Antibody Fv substitutions against a thioredoxin-like fold protein

The target is a thioredoxin-like fold domain-containing protein from an Oscillospiraceae bacterium.

Target sequence: MKKLKVFILKNCPYCIRAIAYINELVKENSAYADIEVEYIDERKDSAIADKYDYFYVPSFYIEEKKVFEGAIDKDGVRKILDKFI

Starting Fv, with the heavy chain (HC) and light chain (LC) each numbered sequentially: VH: EVQLVESGAEVKKPGASVKVSCKASGYTLTSHPMHWVRQAPGQRLEWMGWINPYSDYPKYSQKFQDRVTITRDTSASTAYMELSSLRSEDTAIYYCARELTREVGKRYYYSSAVFDYWGQGTLVTVSS VL: QSALTQPASVSGSPGQSITISCTGTSSDVGYSDGVSWFQQHPGKAPKLMLYDVSKRPSGVSSRFSGSKSGNTASLTISGLQAEDEADYYCSSDASDDTVVFGGGTKLTVL

Modelled complex:
Amino acid sequence: MKKLKVFILKNCPYCIRAIAYINELVKENSAYADIEVEYIDERKDSAIADKYDYFYVPSFYIEEKKVFEGAIDKDGVRKILDKFI
Amino acid sequence: EVQLVESGAEVKKPGASVKVSCKASGYTLTSHPMHWVRQAPGQRLEWMGWINPYSDYPKYSQKFQDRVTITRDTSASTAYMELSSLRSEDTAIYYCARELTREVGKRYYYSSAVFDYWGQGTLVTVSS
Amino acid sequence: QSALTQPASVSGSPGQSITISCTGTSSDVGYSDGVSWFQQHPGKAPKLMLYDVSKRPSGVSSRFSGSKSGNTASLTISGLQAEDEADYYCSSDASDDTVVFGGGTKLTVL
């Protein structure tokens, strides 16, 4: 099972957009449908989040490896999802 | 003190290219997205695009996407905007603008479309 | 991409309040609270006056306030002063990850 971890904060604009882009891209392309996405909120899940070495949200991890950190657009999210295909 | 210092004014002929630099000081370039905005004489502000300086991911306005390239050199603390195939209507002041970053606990996030610091502007004149 | 609609000019006397509107669509002003306002004096770079509709950066007077309803954002300047005479621009996030500026409003203080 392919898993994407996305570290977020509730009021972060790029986090809100990243979540929306993931949902849109999965609807637009069935190749992404098997990707399990786990959202980890720094304030709600601090014990989990504190184990990861990032400064900027959103931060994206695949198999415990950071693949992207900070402000991202829809094309950038698509490129991350492409790593699962 | 945060400062954005742009390169000097340029005079170009139609068909040429221009590359404007924006040197950042008082903060780490990768901590804030950089946007480019232009203003023709007596005209409104016009957004050209941005780049995430941490991951080198640009986004361009549809109007400019075929002619603009936005890059950065992290080691020189400098962002760049290059506009090719210049026309007389490209005569304008070109600004770099830093996007606001917010801190929550030990984490940070960027604010979309909030430009807290601007360069002084670079006048590019395109004439034959 | 069309500019957000602002009145071309607004005027007021010292001490009065004025309001500048910024109208877009559901794809920009109506999309999120990512609306900012900039003041620009002649020959100067723009200065951020408000962000997130109504938030003031440090050092910006409380005479500047903002609101939004639907697809229209508003900047209100109370207690007008001569130095408030400038061009004012709104900006908004757009749902396609672009930024849209308004056409600008010249404020005259008479």

All structures here are predicted, and every outcome is computed from their interfaces rather than measured.

1. What does HC W50E do in CDR-H2? Prediction: It is strongly deleterious, and the starting design remains the running best. HC W50 rests against target A71, in a loop, whereas the glutamate mutant cannot be placed on the target reliably. A broad aromatic ring suits a small nonpolar neighbor like alanine. Glutamate probably gives up that cover and adds a charge that is costly to bury.

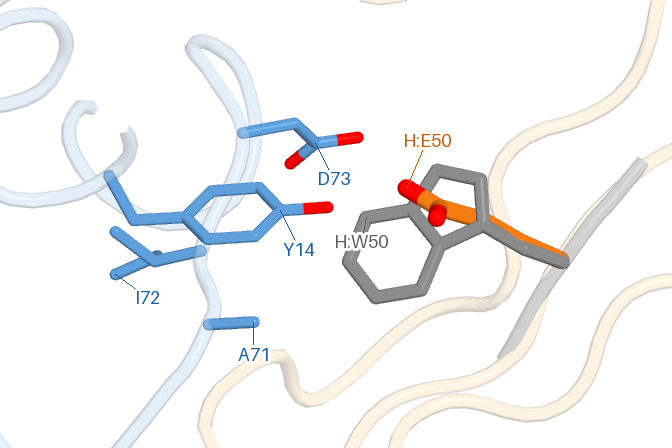
HC W50E is laid onto the earlier design's pose near target Y14, A71, I72 and D73, with the old side chain gray, the new one orange and target residues blue. Dashes in these pictures mark polar contacts in a single prediction; the description keeps to bonds found in a majority of the models.

2. How does HC P33R fare in CDR-H1? Prediction: The modelled interface deteriorates sharply, so the substitution is dropped. HC P33 only grazes target A71, and with arginine there the model finds no dependable binding arrangement. A long, charged side chain may be hard to accommodate beside this nonpolar spot.

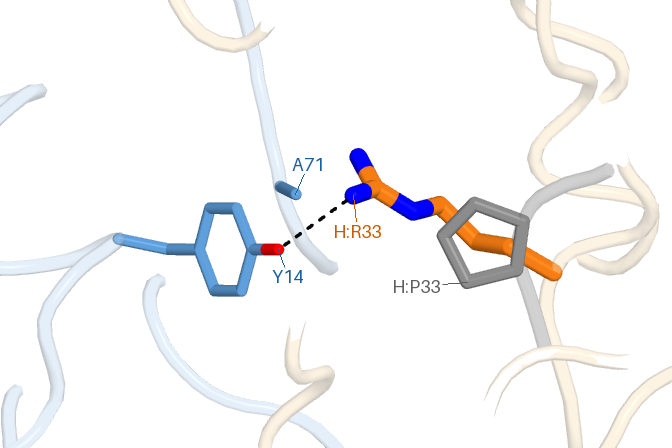
HC P33R is shown with target Y14 and A71.

3. What happens with HC T101I+Y108W in CDR-H3? Prediction: The effect is strongly negative, and neither substitution is kept. HC T101 makes only glancing contact with target Y56. HC Y108 lies against target F55 and Y56, while its backbone hydrogen-bonds to the backbone of target F55 and V57. The mutant's position on the target is uncertain. A larger ring could disturb that close backbone pairing, but the isoleucine may also contribute.

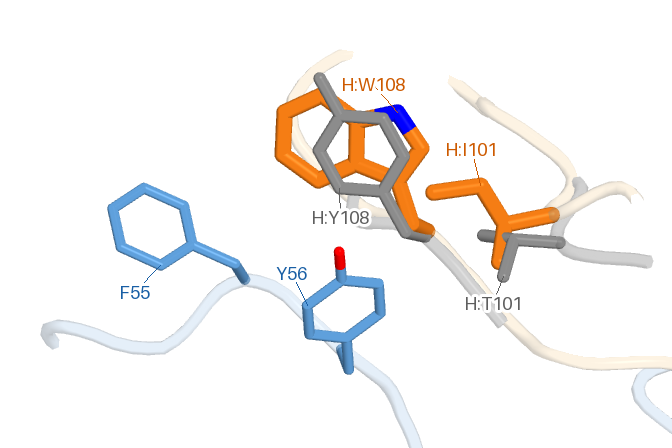
HC T101I+Y108W is shown with target F55 and Y56.

4. What follows from the charge reversal HC R107D in CDR-H3? Prediction: It is highly deleterious, leaving the running best unchanged. HC R107 forms salt bridges with target E42 and D50, packs against target E42 and Y54, and hydrogen-bonds to the backbone of target A49 and Y54. No trustworthy complex emerges with aspartate. It is short, cannot donate those hydrogen bonds, and would likely be repelled by the acidic residues that attract arginine.

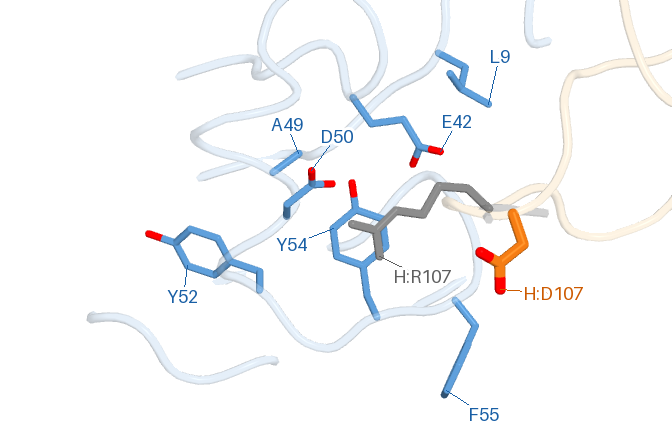
HC R107D is shown among target L9, E42, A49, D50, Y52, Y54 and F55.

5. How does the CDR-H3 pair HC V104Y+Y108W perform? Prediction: The modelled interface deteriorates greatly, and the pair is discarded. HC V104 sits against target L9 and R43, and HC Y108 pairs with the target loop from F55 to V57. Both substitutions add bulk, and the mutant has no well-defined docking position. Tryptophan at HC 108 is shared with mutant 3, which casts suspicion on it, although neither mutant tests it alone.

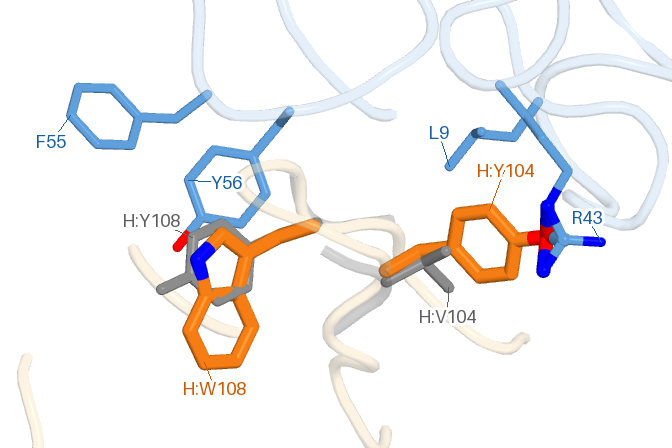
HC V104Y+Y108W is shown with target L9, R43, F55 and Y56.

6. What is the effect of HC Y109A + LC Y31F, in CDR-H3 and CDR-L1? Prediction: It is negative, and the starting design stays ahead. HC Y109 covers target C12, P13 and V57, while LC Y31 just brushes target R17. The mutant is not docked with confidence. Removing a whole ring from a largely nonpolar patch seems more disruptive than removing a hydroxyl from a marginal contact, but the effects cannot be separated.

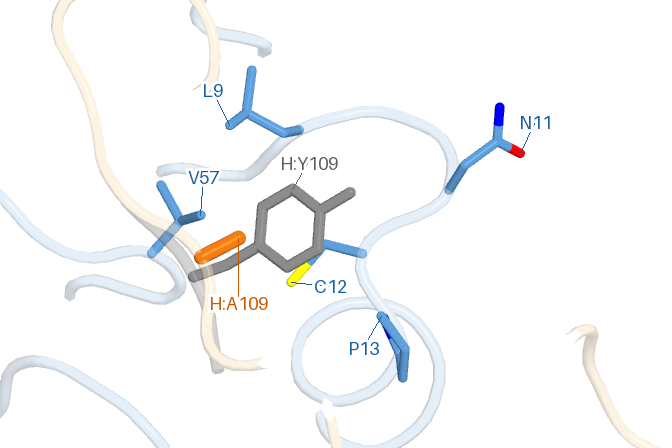
HC Y109A is shown with target L9, N11, C12, P13 and V57.

7. What comes of HC N52K + LC D97S, in CDR-H2 and CDR-L3? Prediction: The combination is severely deleterious and is not carried forward. HC N52 hydrogen-bonds to the backbone of target A71, and LC D97 lies against the like-charged target D73. The model cannot settle on a placement for the mutant. Serine might ease that repulsion, but lysine may be too long to reproduce the asparagine's hydrogen bond. Either substitution could be responsible.

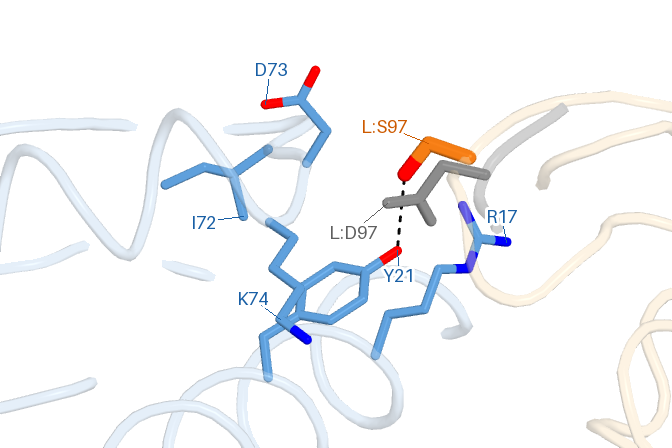
LC D97S is shown with target R17, Y21, I72, D73 and K74.

8. What does HC Y108R do in CDR-H3? Prediction: The effect is large and negative, so tyrosine stays. The tyrosine's backbone bonds to target F55 and V57 and its packing against target F55 and Y56 give way to an uncertain complex. Arginine has the same backbone groups, so the side chain appears to matter too. Together with the tryptophan mutants, this suggests that a ring of tyrosine's size fits this aromatic stretch well.

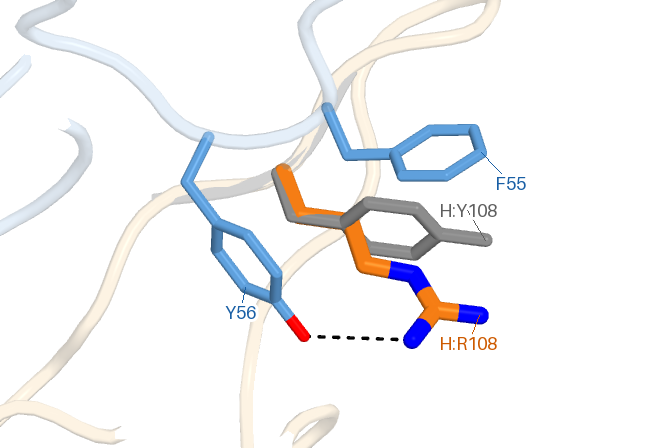
HC Y108R is shown beside target F55 and Y56.

9. How does HC S112Y fare in CDR-H3? Prediction: It is beneficial, and this mutant becomes the running best. The serine touches target Y14 and hydrogen-bonds to target R17. Tyrosine gives up that bond but packs against target P13, Y14 and R17 at the start of a helix. In CDR-H2, HC W50 gains contact with target I72, and HC N52 now packs against target A71 and bonds to the backbone of target E69. Broader packing probably outweighs the lost hydrogen bond.

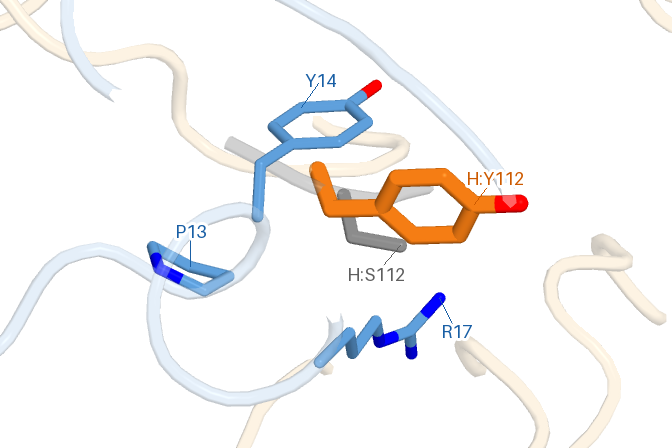
HC S112Y is shown with target P13, Y14 and R17.

10. What happens when HC S31E+P33W is added in CDR-H1? Prediction: The modelled interface deteriorates severely, and the HC S112Y design remains the running best. HC S31 lies against target Y56, and HC P33 lightly touches target Y14 and A71. No reliable arrangement is found for the mutant. Tryptophan may overfill the space, or glutamate may sit poorly against the target's ring.

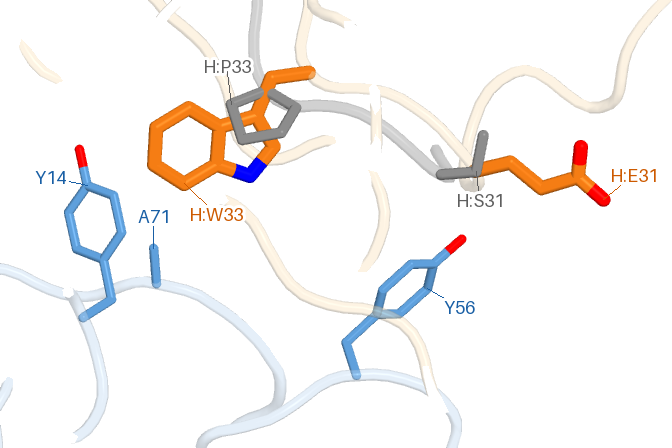
HC S31E+P33W is shown with target Y14, Y56 and A71.

11. What is the effect of HC P33L in CDR-H1? Prediction: It is positive, and the substitution joins HC S112Y in the running best. Leucine turns proline's faint contacts with target Y14 and A71 into real packing. The gain comes even though HC N52 stops packing against target A71 and hydrogen bonds are lost from HC Y54 to target E69 and from HC E99 to target Y14. Given the arginine and tryptophan mutants, this space seems to suit a medium-sized nonpolar side chain.

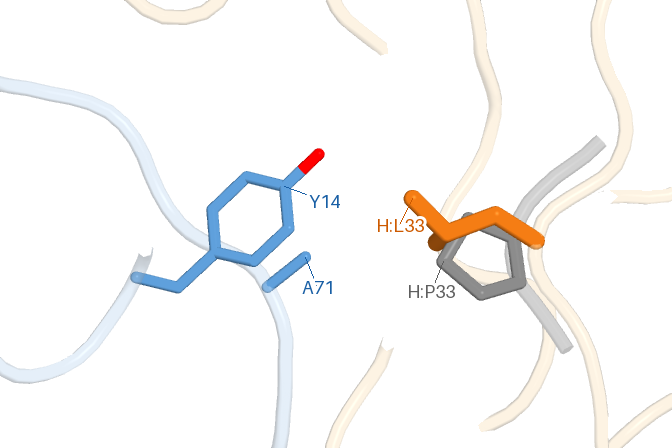
HC P33L is shown with target Y14 and A71.

12. How does HC Y54K+R107L perform, in CDR-H2 and CDR-H3? Prediction: The pair is about neutral and is not adopted. Lysine at HC 54 keeps the tyrosine's packing against target Y56 and E69. Leucine at HC 107 touches target L9, E42 and Y54, but lacks the arginine's salt bridges and its hydrogen bonds to the target backbone. HC K106 also loses its salt bridge to target D50. Lysine near the acidic target E69 might offset these losses, though no new salt bridge appears.

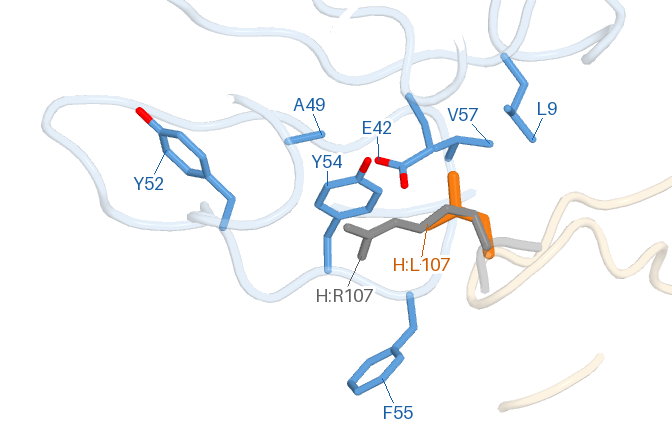
HC R107L is shown with target L9, E42, A49, Y52, Y54, F55 and V57.

13. What does HC K59R change in CDR-H2? Prediction: The modelled interface is essentially unchanged, so the running best keeps lysine. Both side chains lie against target D73 and form a salt bridge with it. Either positive group appears able to serve this loop aspartate.

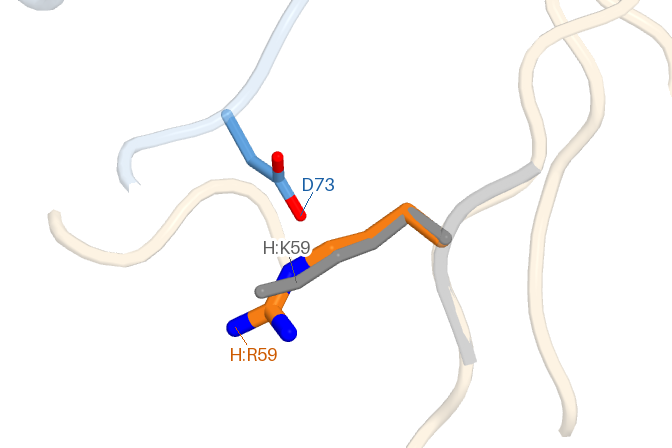
HC K59R is shown with target D73.

14. What does HC R107L do on its own? Prediction: It is strongly deleterious, and arginine is retained. Leucine packs against target L9, E42, Y54 and F55, but the salt bridges to target E42 and D50 and the bonds to the backbone of target A49 and Y54 are gone. Nonpolar contact alone seems a poor replacement in this acidic site. The neutral result of mutant 12 suggests that HC Y54K compensates there, although the contacts do not show how.

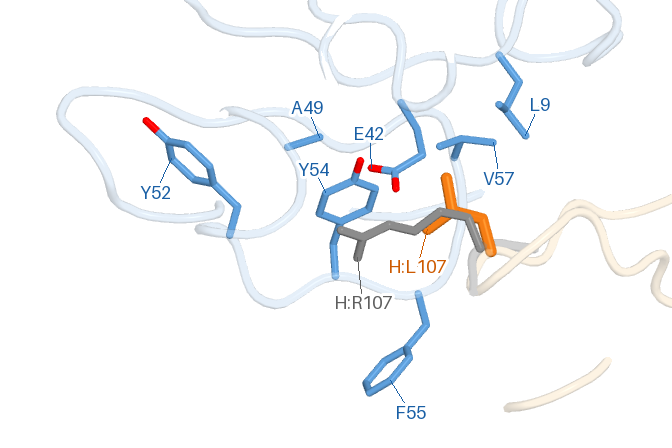
HC R107L is shown among target L9, E42, A49, Y52, Y54, F55 and V57.

15. What follows from HC Y57E in CDR-H2? Prediction: The effect is negative, and the running best stands. The tyrosine packs against target F68, D73 and G76 and hydrogen-bonds to target D73 and the backbone of target G76. Glutamate trades these for a salt bridge with target K79. Some contacts form elsewhere, including HC Y54 with target F68, but HC W50 loses target I72, HC N52 loses its bond to the backbone of target E69, and HC Y54 loses target Y56. The new charge pair apparently cannot replace a ring that both packs and donates a hydrogen bond.

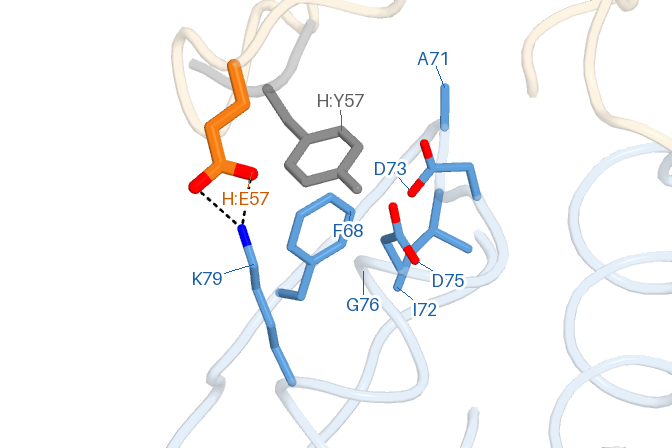
HC Y57E is shown with target F68, D73, G76, K79 and neighboring residues.

16. How does HC E99D+Y109P fare in CDR-H3? Prediction: The modelled interface deteriorates greatly, and both substitutions are set aside. HC E99 skims target Y14, whereas aspartate makes no stable contact. Proline at HC 109 keeps the tyrosine's contacts with target L9 and C12 but loses target N11 and P13. Next door, HC Y108 loses its packing against target F55 and its backbone bond to target V57, and HC V104 loses target R43. Proline's constrained backbone may distort the loop, though its effect is not isolated.

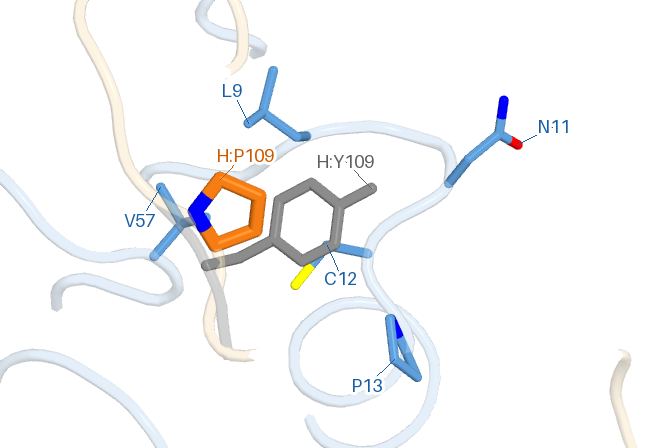
HC Y109P is shown with target L9, N11, C12, P13 and V57.

17. What comes of HC E103R+F115L in CDR-H3? Prediction: The pair is beneficial and is carried into the running best. Neither position makes a stable contact with the target before or after, and HC V104 loses its packing against target R43, so the contacts do not explain the gain. A change in loop shape or overall charge is possible, but neither substitution can be credited individually.

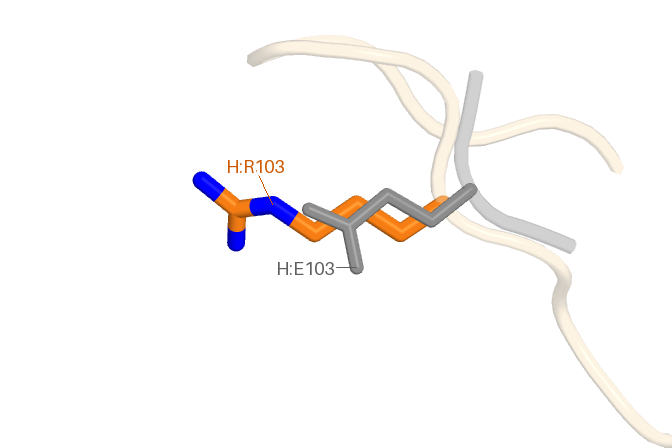
HC E103R is shown with no target residue close enough to be drawn.

The best design overall is mutant 17, which carries HC P33L+E103R+S112Y+F115L and an unchanged LC. Its interface is modelled with confidence and is predicted to be far better than that of the starting design.

Final Fv: VH: EVQLVESGAEVKKPGASVKVSCKASGYTLTSHLMHWVRQAPGQRLEWMGWINPYSDYPKYSQKFQDRVTITRDTSASTAYMELSSLRSEDTAIYYCARELTRRVGKRYYYSYAVLDYWGQGTLVTVSS VL: QSALTQPASVSGSPGQSITISCTGTSSDVGYSDGVSWFQQHPGKAPKLMLYDVSKRPSGVSSRFSGSKSGNTASLTISGLQAEDEADYYCSSDASDDTVVFGGGTKLTVL

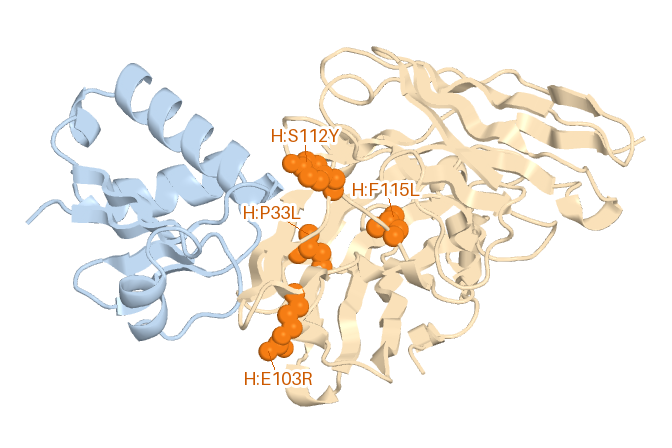
The final complex is shown with the target pale blue, the binder pale orange and the side chains that differ from the start as orange spheres.

What does this target want from a binder? The predictions favor an aromatic CDR-H3 anchored by positive charge. HC Y108 pairs with the backbone of target F55 and V57, HC Y109 covers target L9 and C12, and HC Y110, which is never varied, lies against target Y14, Y56, G70 and A71. Tyrosine is preferred over serine at HC 112, beside target P13. Arginine is favored at HC 107, facing target E42, with HC K106 reaching target D50.

Around target Y14 and the stretch from target F68 to G76, the predictions favor leucine at HC 33, tryptophan at HC 50, tyrosine at HC 57, and either lysine or arginine at HC 59. HC N52 bonds to the target backbone here, while LC Y31, D93 and D97 supply polar partners for target R17.

The predictions disfavor acidic residues at HC 50, 57 and 107, arginine at HC 33 or 108, and leucine at HC 107 unless HC Y54K accompanies it. Tryptophan at HC 33 or 108, lysine at HC 52, and alanine or proline at HC 109 also call for caution, although each appears only alongside another substitution.